Nanobody recognition of a largely helical surface on Bifidobacterium asparagine synthase

The surface covered by this nanobody is a hydrophobic patch formed mainly by helices, edged by a strand and ringed with charged side chains. It belongs to asparagine synthase from Bifidobacterium, of which the sequence here may be a single domain.

Target: MQTDDTMANTSLKDQISLYPKEGGAIVFVNDTGEYLQINEIGRIILDGLMHGKTVEDCTNEIAEEYRADRQIIVRDTERFLADMGKHVRL

Starting nanobody: EVQLVESGGGLVQPGGSLRLSCAASGFTDTFFLMAWYRQAPGKGRELVAGIYIGGRAFYADSVKGRFTISRDNAKNTLYLQMNSLRPEDTAVYYCAADRRLTRIGRDFDHWGQGTLVTVSS

Computed backbone of the complex, before any changes:
């Protein structure tokens, strides 16, 4: 029996709500009631993950849309997700 | 240490044009996002326009069609061409820059000191 995945792997969609705003979004963390402010690229990443995209899908889309170096985007996205992981389970 | 220095502000009649510049020093890489903000007397600071490293730009509704943002990545310099200026465009204009692609909890890494634009008869 592998039960830790059932409760410990609460999807991101169940853990947060995104509220779009100019330049990004406000993230409401359901369990803690915290509000976090993120920029537009952060919004794109979280929104993509909440709707079933992989991190790779998100970084590829960002690189194409913003004409930025993929290695820089991947590295900064990993840092962003690590920072988000202080507030939610990823 | 990163410094952003705006220039090009001044007094101009309604319908006139100005070109603002923002020179960055103390940073050897290229900023991912640069932007212009403005603050009119007695009001909060508001976005005017932004431009990403790849050239994708965005604008506040109030300036679309009149203002054009651009950047020169080799010089780490940001520009704002302001045409068809109106009295309500009167404000201190600030340059802002981010090193990082993504952020939690902060607005911009670096801000300039501002340059005054006055649109008046």
């Amino acid at each position: 029996m592998q039960t830790d995945d059932t409760m410990a792997n609460t999807s991101l969609k169940d853990q947060i709500s995104l509220y779009p705003k100019e330049g990004g979004a406000i993230v409401f963390v359901n369990d803690t009631g915290e509000y976090l402010q993120i920029n537009e690229i952060g919004r794109i990443i979280l929104d993509g993950l909440m709707h079933g995209k992989t991190v790779e899908d998100c970084t590829n889309e960002i690189a194409e849309e913003y004409r930025a170096d993929r290695q820089i985007i991947v590295r900064d996205t990993e840092r962003f997700l690590a920072d988000m992981g202080k507030h939610v389970r990823l | 240490e990163v410094q952003l220095v705006e220039s090009g502000g001044g007094l101009v009649q309604p319908g006139g044009s100005l070109r603002l510049s923002c020179a960055a020093s103390g940073f050897t890489d290229t900023f991912f996002l640069m932007a212009w903000y403005r603050q009119a007397p007695g009001k909060g600071r508001e976005l005017v326009a932004g431009i990403y490293i790849g050239g994708r730009a965005f604008y506040a509704d109030s300036v679309k069609g009149r203002f054009t943002i651009s950047r020169d990545n080799a010089k780490n310099t940001l520009y704002l061409q302001m045409n068809s200026l109106r009295p309500e465009d009167t404000a201190v204009y600030y340059c802002a820059a981010d090193r990082r692609l993504t952020r939690i909890g902060r607005d911009f890494d670096h801000w300039g000191q501002g340059t005054l634009v006055t649109v008046s008869s």

Residues are numbered sequentially along each chain, not by an antibody scheme. Initially, the binder's CDR3 loop lies across target Ile41, Ile73 and Phe80 and hydrogen-bonds to the strand at Gln37 and Asn39, while CDR2 meets target Glu65 and Tyr66. All substitutions are in the binder. Every structure and binding outcome here is predicted, and none is measured.

1. Leu101Ile, in CDR3, is predicted to bind more tightly than the start and is kept. Both residues pack against target Ile41, Ile73 and Asp76, with backbone hydrogen bonds to Asn39 and Asp76. The unchanged contacts do not explain the gain, though β-branched isoleucine may fit the site better.

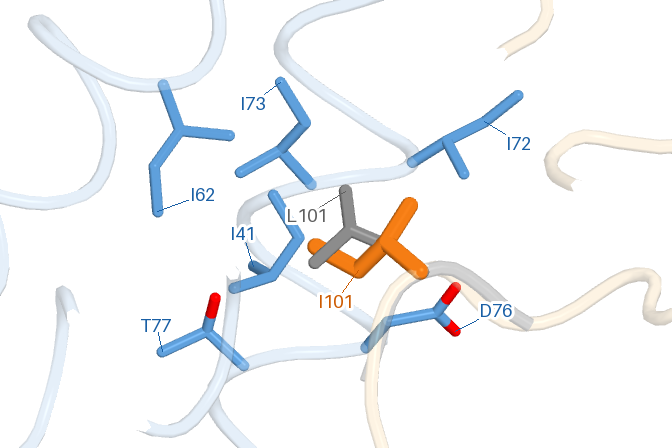
Leu101Ile among target Ile41, Ile73 and Asp76, with the old side chain gray, the new one orange and target residues blue. Dashes in these pictures mark polar contacts in a single prediction; the description keeps to bonds found in a majority of the models.

2. The CDR3 mutant Thr102Gly/Gly105Ile is a far poorer predicted binder. Binder Thr102 hydrogen-bonds to target Asn39 and the Gly42 backbone while touching Ile41 and Phe80, and binder Gly105 pairs its backbone with that of target Gln37. The mutant cannot be placed reliably; lost threonine contacts or crowding at the strand could be responsible.

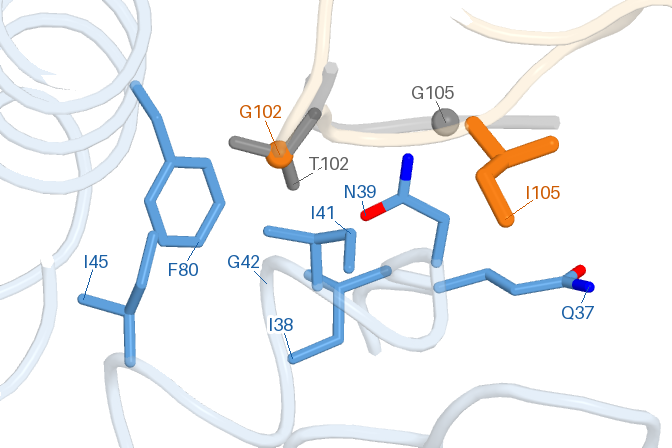
Thr102Gly/Gly105Ile beside target Gln37, Asn39, Gly42 and Phe80.

3. Tyr52Met, in CDR2, is computed to be strongly unfavorable. The tyrosine rests against target Ile41 and Tyr66, whereas the methionine mutant yields no dependable complex. A flexible chain probably replaces a flat, rigid ring poorly here.

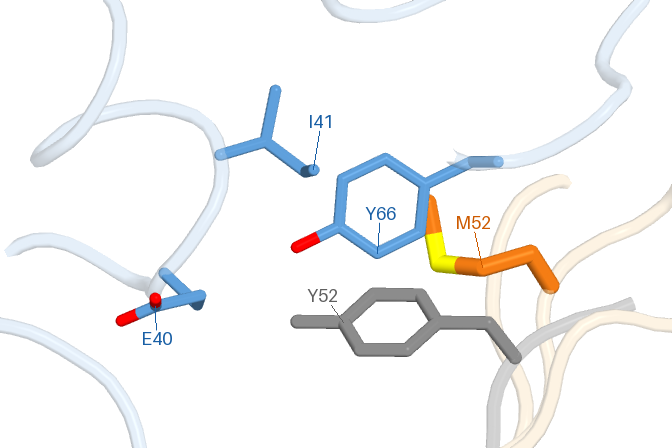
Tyr52Met near target Ile41 and Tyr66.

4. Tyr52Phe/Arg106Asp is a better predicted binder, and both substitutions carry forward. Phenylalanine preserves the packing against target Ile41 and Tyr66, suggesting that the hydroxyl is dispensable. In CDR3, Asp106 only grazes target Gln37, to which arginine hydrogen-bonds. Binder Arg100 gains a salt bridge to target Asp83, and binder Thr102 gains packing against target Gly42. Neither substitution can be credited alone.

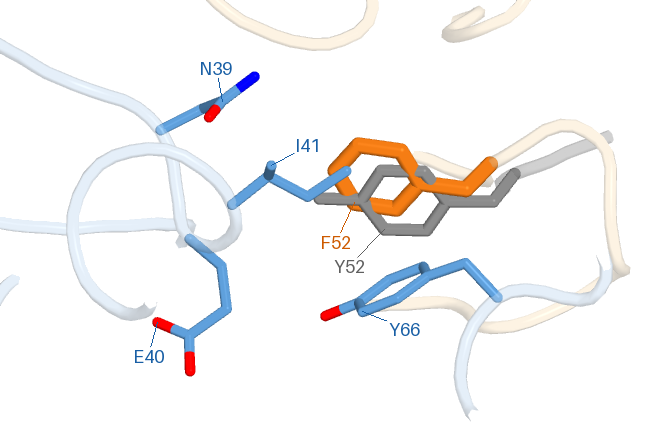
Tyr52Phe with target Asn39, Ile41 and Tyr66.

5. Phe58Ser, in CDR2, is predicted to bind much more weakly. The ring lies against target Gly23, while serine finds no lasting contact. Glycine leaves its backbone exposed, and a broad aromatic face plausibly covers it as a small polar group cannot.

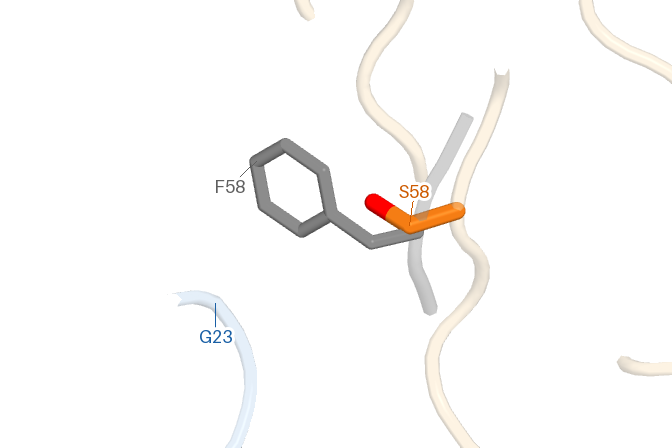
Phe58Ser opposite target Gly23.

6. Thr102Leu is computed to be highly unfavorable. Threonine sits against target Ile41, Gly42 and Phe80, hydrogen-bonding to Asn39 and the Gly42 backbone. With leucine, no convincing binding mode emerges, perhaps because it is bulkier and lacks a hydroxyl.

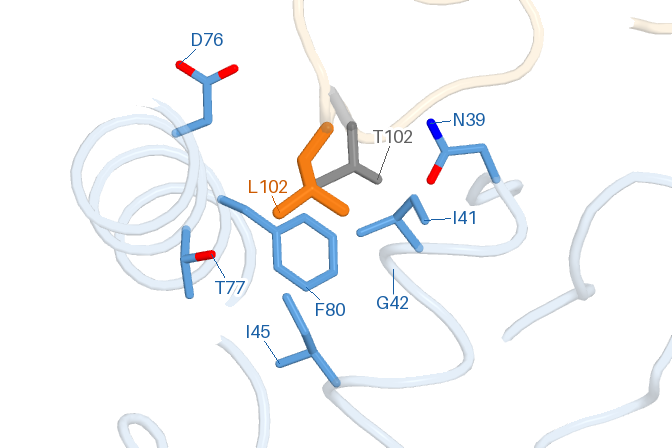
Thr102Leu among target Asn39, Ile41, Gly42 and Phe80.

7. Leu33Ser/Arg100Lys is a much poorer predicted binder. In CDR1, serine gives up a marginal contact with target Asn39. Lysine stays against target Arg79 but loses arginine's Asp83 salt bridge and Asp76 packing. Binder Thr102 also trades its hydrogen bonds to target Asn39 and Gly42 for bonds to Asp76. A disturbed CDR3 is a plausible cause, although either substitution may contribute.

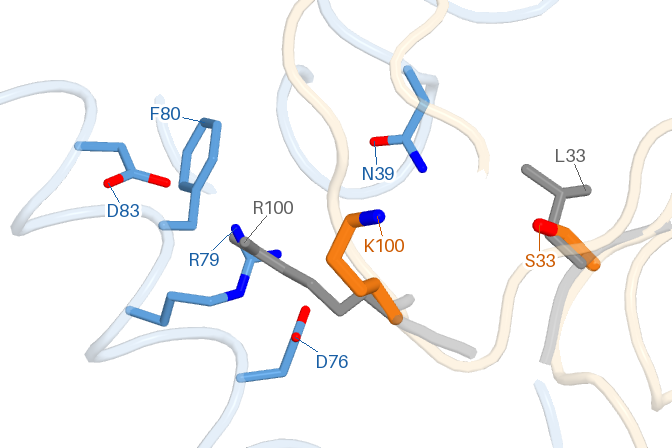
Leu33Ser/Arg100Lys with target Asn39, Asp76, Arg79 and Asp83.

8. Phe32Pro, in CDR1, is computed to be favorable and joins the best design so far. Proline retains the contact with target Ile72, while binder Phe52 and Ile53 gain packing against target Asn39 and Ala68, respectively. Binder Arg99 adds a backbone hydrogen bond to target Arg75. The smaller, more rigid residue may let neighboring loops settle closer.

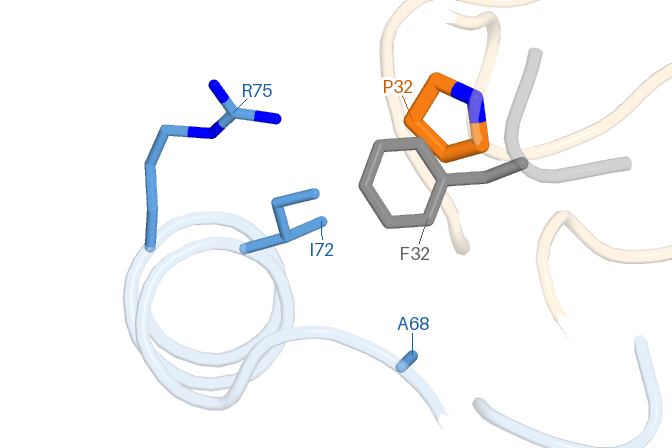
Phe32Pro near target Ala68, Ile72 and Arg75.

9. Leu33Val/Arg103Tyr is predicted to bind far more weakly. Valine loses a faint contact with target Asn39. Tyrosine packs against that residue, whereas arginine merely skims target Gln37, Ile38 and Phe80. Elsewhere, binder Phe52, Arg99 and Arg100 lose contact with target Asn39, Arg75 and Asp76, respectively, so the cost may be indirect.

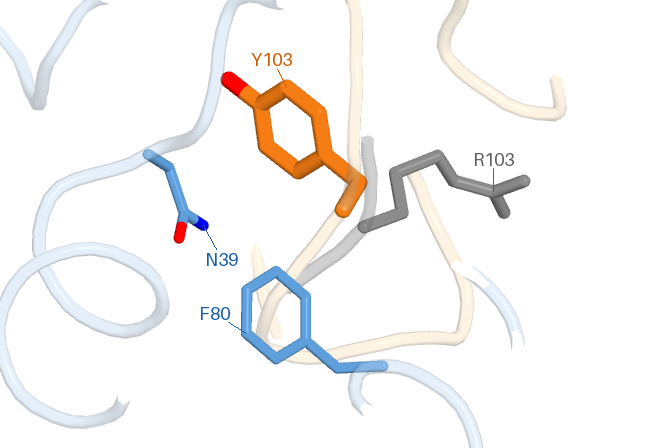
Arg103Tyr beside target Asn39 and Phe80.

10. Phe52Ser/Arg103Lys is computed to be very unfavorable. Serine still reaches target Tyr66 but not Asn39 or Ile41, and lysine remains peripheral, like arginine. Binder Asp61 and Arg99 also lose contacts with target Glu22 and Arg75, respectively. The result fits a need for a ring at position 52, without isolating it.

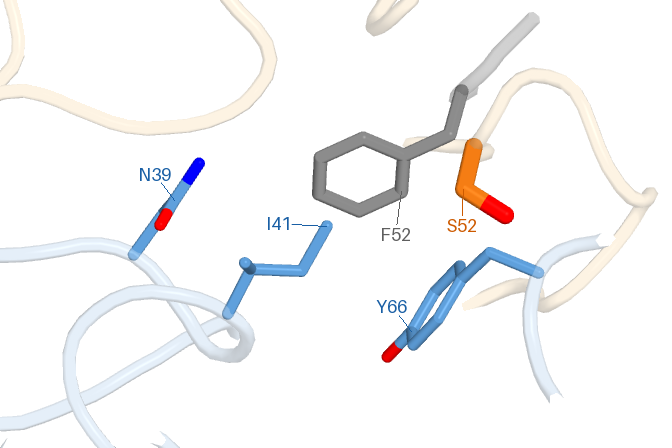
Phe52Ser with target Asn39, Ile41 and Tyr66.

11. Arg100Asn/Ile101Lys is a far poorer predicted binder. Its position on the target is uncertain, so any explanation is inferred. Asparagine cannot reproduce the salt bridge to target Asp83, and lysine would bring a charge against the target's hydrophobic Ile41 and Ile73.

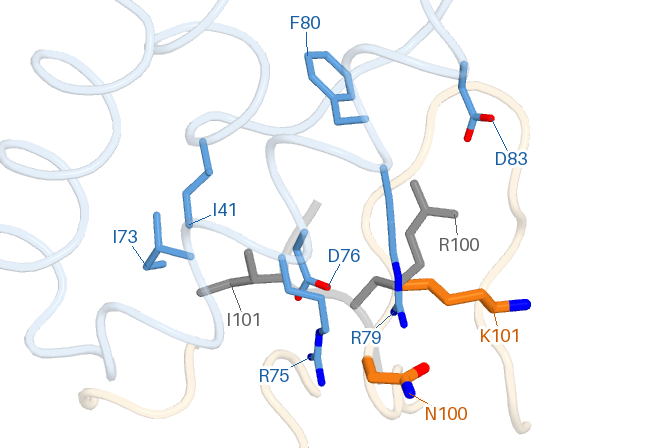
Arg100Asn/Ile101Lys laid onto the earlier design's pose, near target Ile41, Ile73 and Asp83.

12. Phe58Ser, now in the design carrying Pro32, is again predicted to bind much more weakly. Contact with target Gly23 disappears as before, and binder Phe52 no longer packs against target Asn39. The ring appears to matter in both backgrounds.

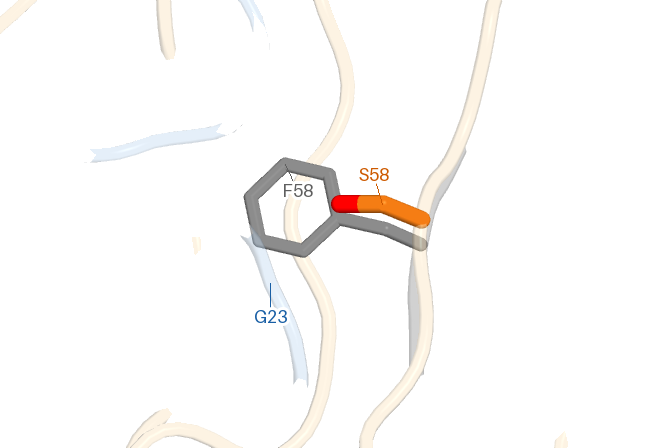
Phe58Ser beside target Gly23.

13. Arg56Lys/Thr102Ile is a poorer predicted binder. In CDR2, lysine keeps the salt bridge to target Glu65 and the contact with Tyr66. Isoleucine packs against target Ile41, Asp76, Thr77 and Phe80 but lacks threonine's hydrogen bonds, and binder Ile101 loses target Ile73. A threonine-like branched shape, together with new backbone hydrogen bonding between binder Arg103 and target Asn39, may explain why the penalty is milder than with leucine.

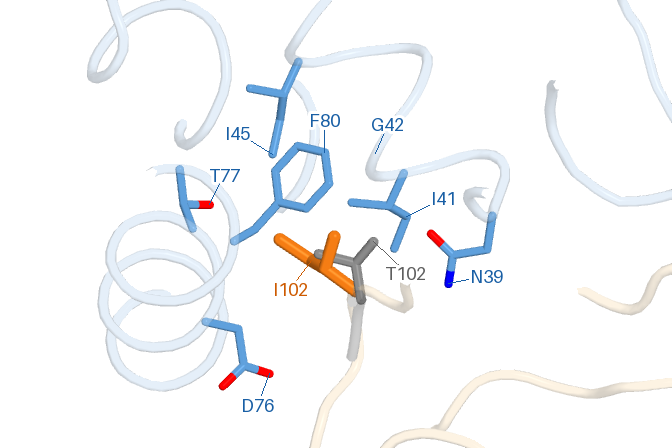
Thr102Ile among target Ile41, Asp76, Thr77 and Phe80.

14. Asp106Leu is computed to be strongly unfavorable. Aspartate only brushes target Gln37, leucine has no persistent partner, and binder Phe52 loses target Asn39. These small changes do not account for so large an effect; the position may simply prefer a polar residue.

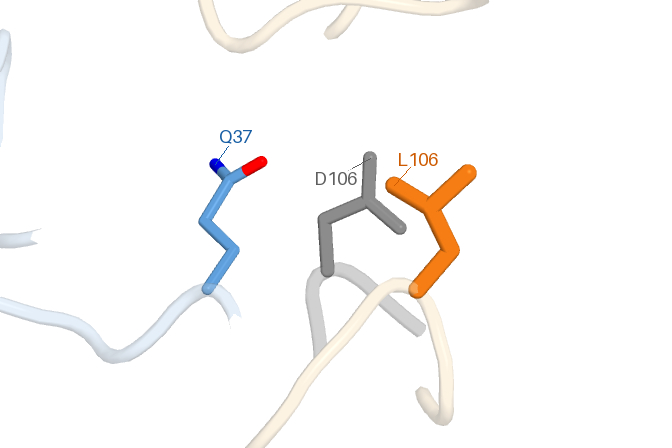
Asp106Leu near target Gln37.

15. Arg100Lys alone is predicted to bind far more weakly. Arginine lies along target Asp76 and Arg79 and pairs with Asp83, whereas this mutant has no reliable docked arrangement. Because the charge is conserved, arginine's reach and planar guanidinium group probably matter.

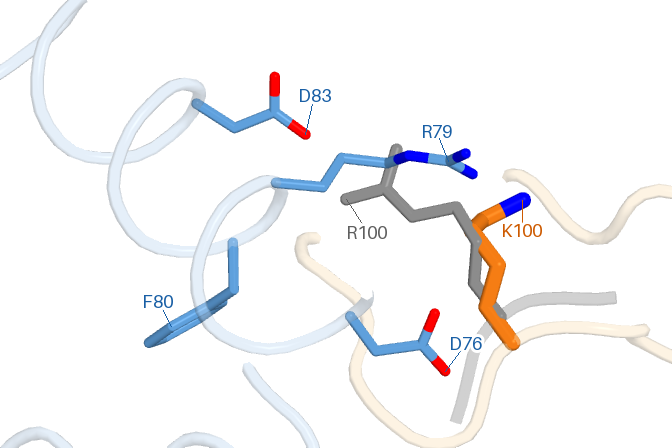
Arg100Lys with target Asp76, Arg79 and Asp83.

16. Ile101Tyr is predicted to bind about as well as the best design so far, which keeps isoleucine. Tyrosine preserves the backbone hydrogen bonds and the packing against target Ile41 and Ile73, reaches Ala68 and Ile72, and hydrogen-bonds to the Asp69 backbone. Its lost packing against target Asp76, along with contacts lost by binder Phe52 and Ile53, may offset these gains.

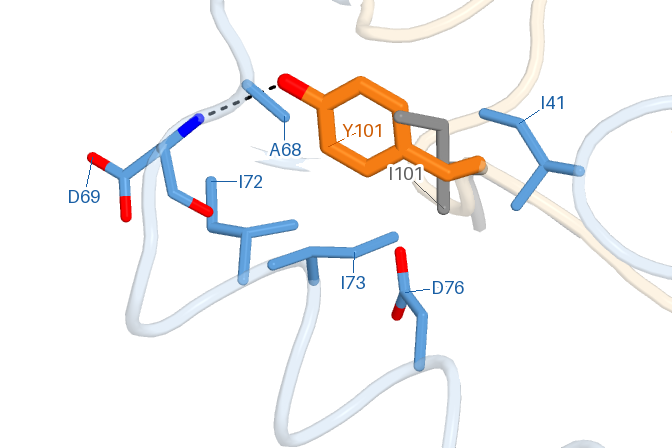
Ile101Tyr among target Ile41, Ala68, Asp69, Ile72 and Ile73.

17. The CDR2 mutant Ile53Leu/Arg56His is a much poorer predicted binder. Isoleucine touches target Ala68, and arginine lies against target Tyr66 while forming a salt bridge to Glu65. The mutant gives no trustworthy complex. Histidine, shorter and mostly neutral, probably cannot sustain the bridge, though leucine may also contribute.

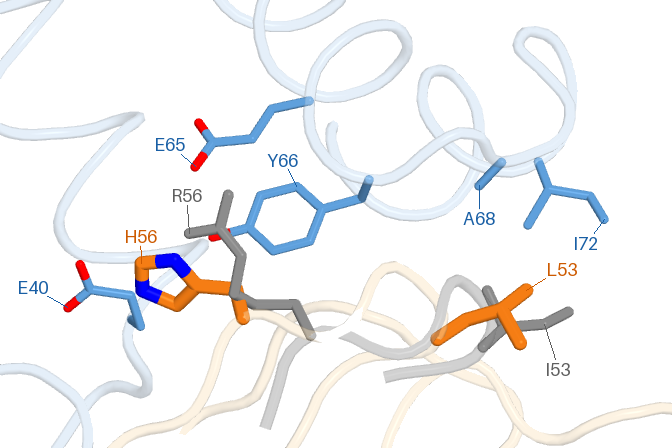
Ile53Leu/Arg56His near target Glu65, Tyr66 and Ala68.

The best design overall is Phe32Pro/Tyr52Phe/Leu101Ile/Arg106Asp, reached with mutant 8 and predicted to bind far more tightly than the start.

Final nanobody: EVQLVESGGGLVQPGGSLRLSCAASGFTDTFPLMAWYRQAPGKGRELVAGIFIGGRAFYADSVKGRFTISRDNAKNTLYLQMNSLRPEDTAVYYCAADRRITRIGDDFDHWGQGTLVTVSS

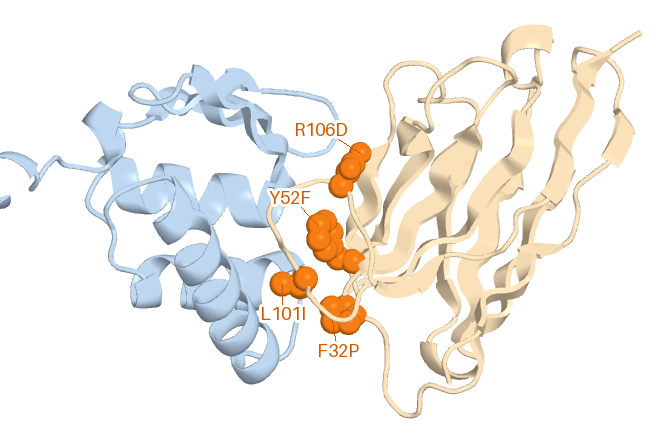
The final complex, with the target pale blue, the binder pale orange and side chains that differ from the start as orange spheres.

On this surface, the predictions favor a binder anchored by CDR3. Position 100 prefers arginine, which reaches target Asp83. Position 101 suits isoleucine or tyrosine against target Ile41 and Ile73, and 102 suits threonine, which combines compact packing with hydrogen bonds. Binder Ile104 covers target Leu36, Phe80 and Met84, and binder Gly105 pairs with the target strand, although neither is tested alone.

Around this core, the predictions favor aromatic rings at binder positions 52 and 58, proline at 32 and, less certainly, a positive charge at 56 facing target Glu65 and a polar residue at 106. They argue against removing either ring, placing lysine at 100 or leucine at 102 or 106, and, on the evidence of a double mutant, putting a charge at 101.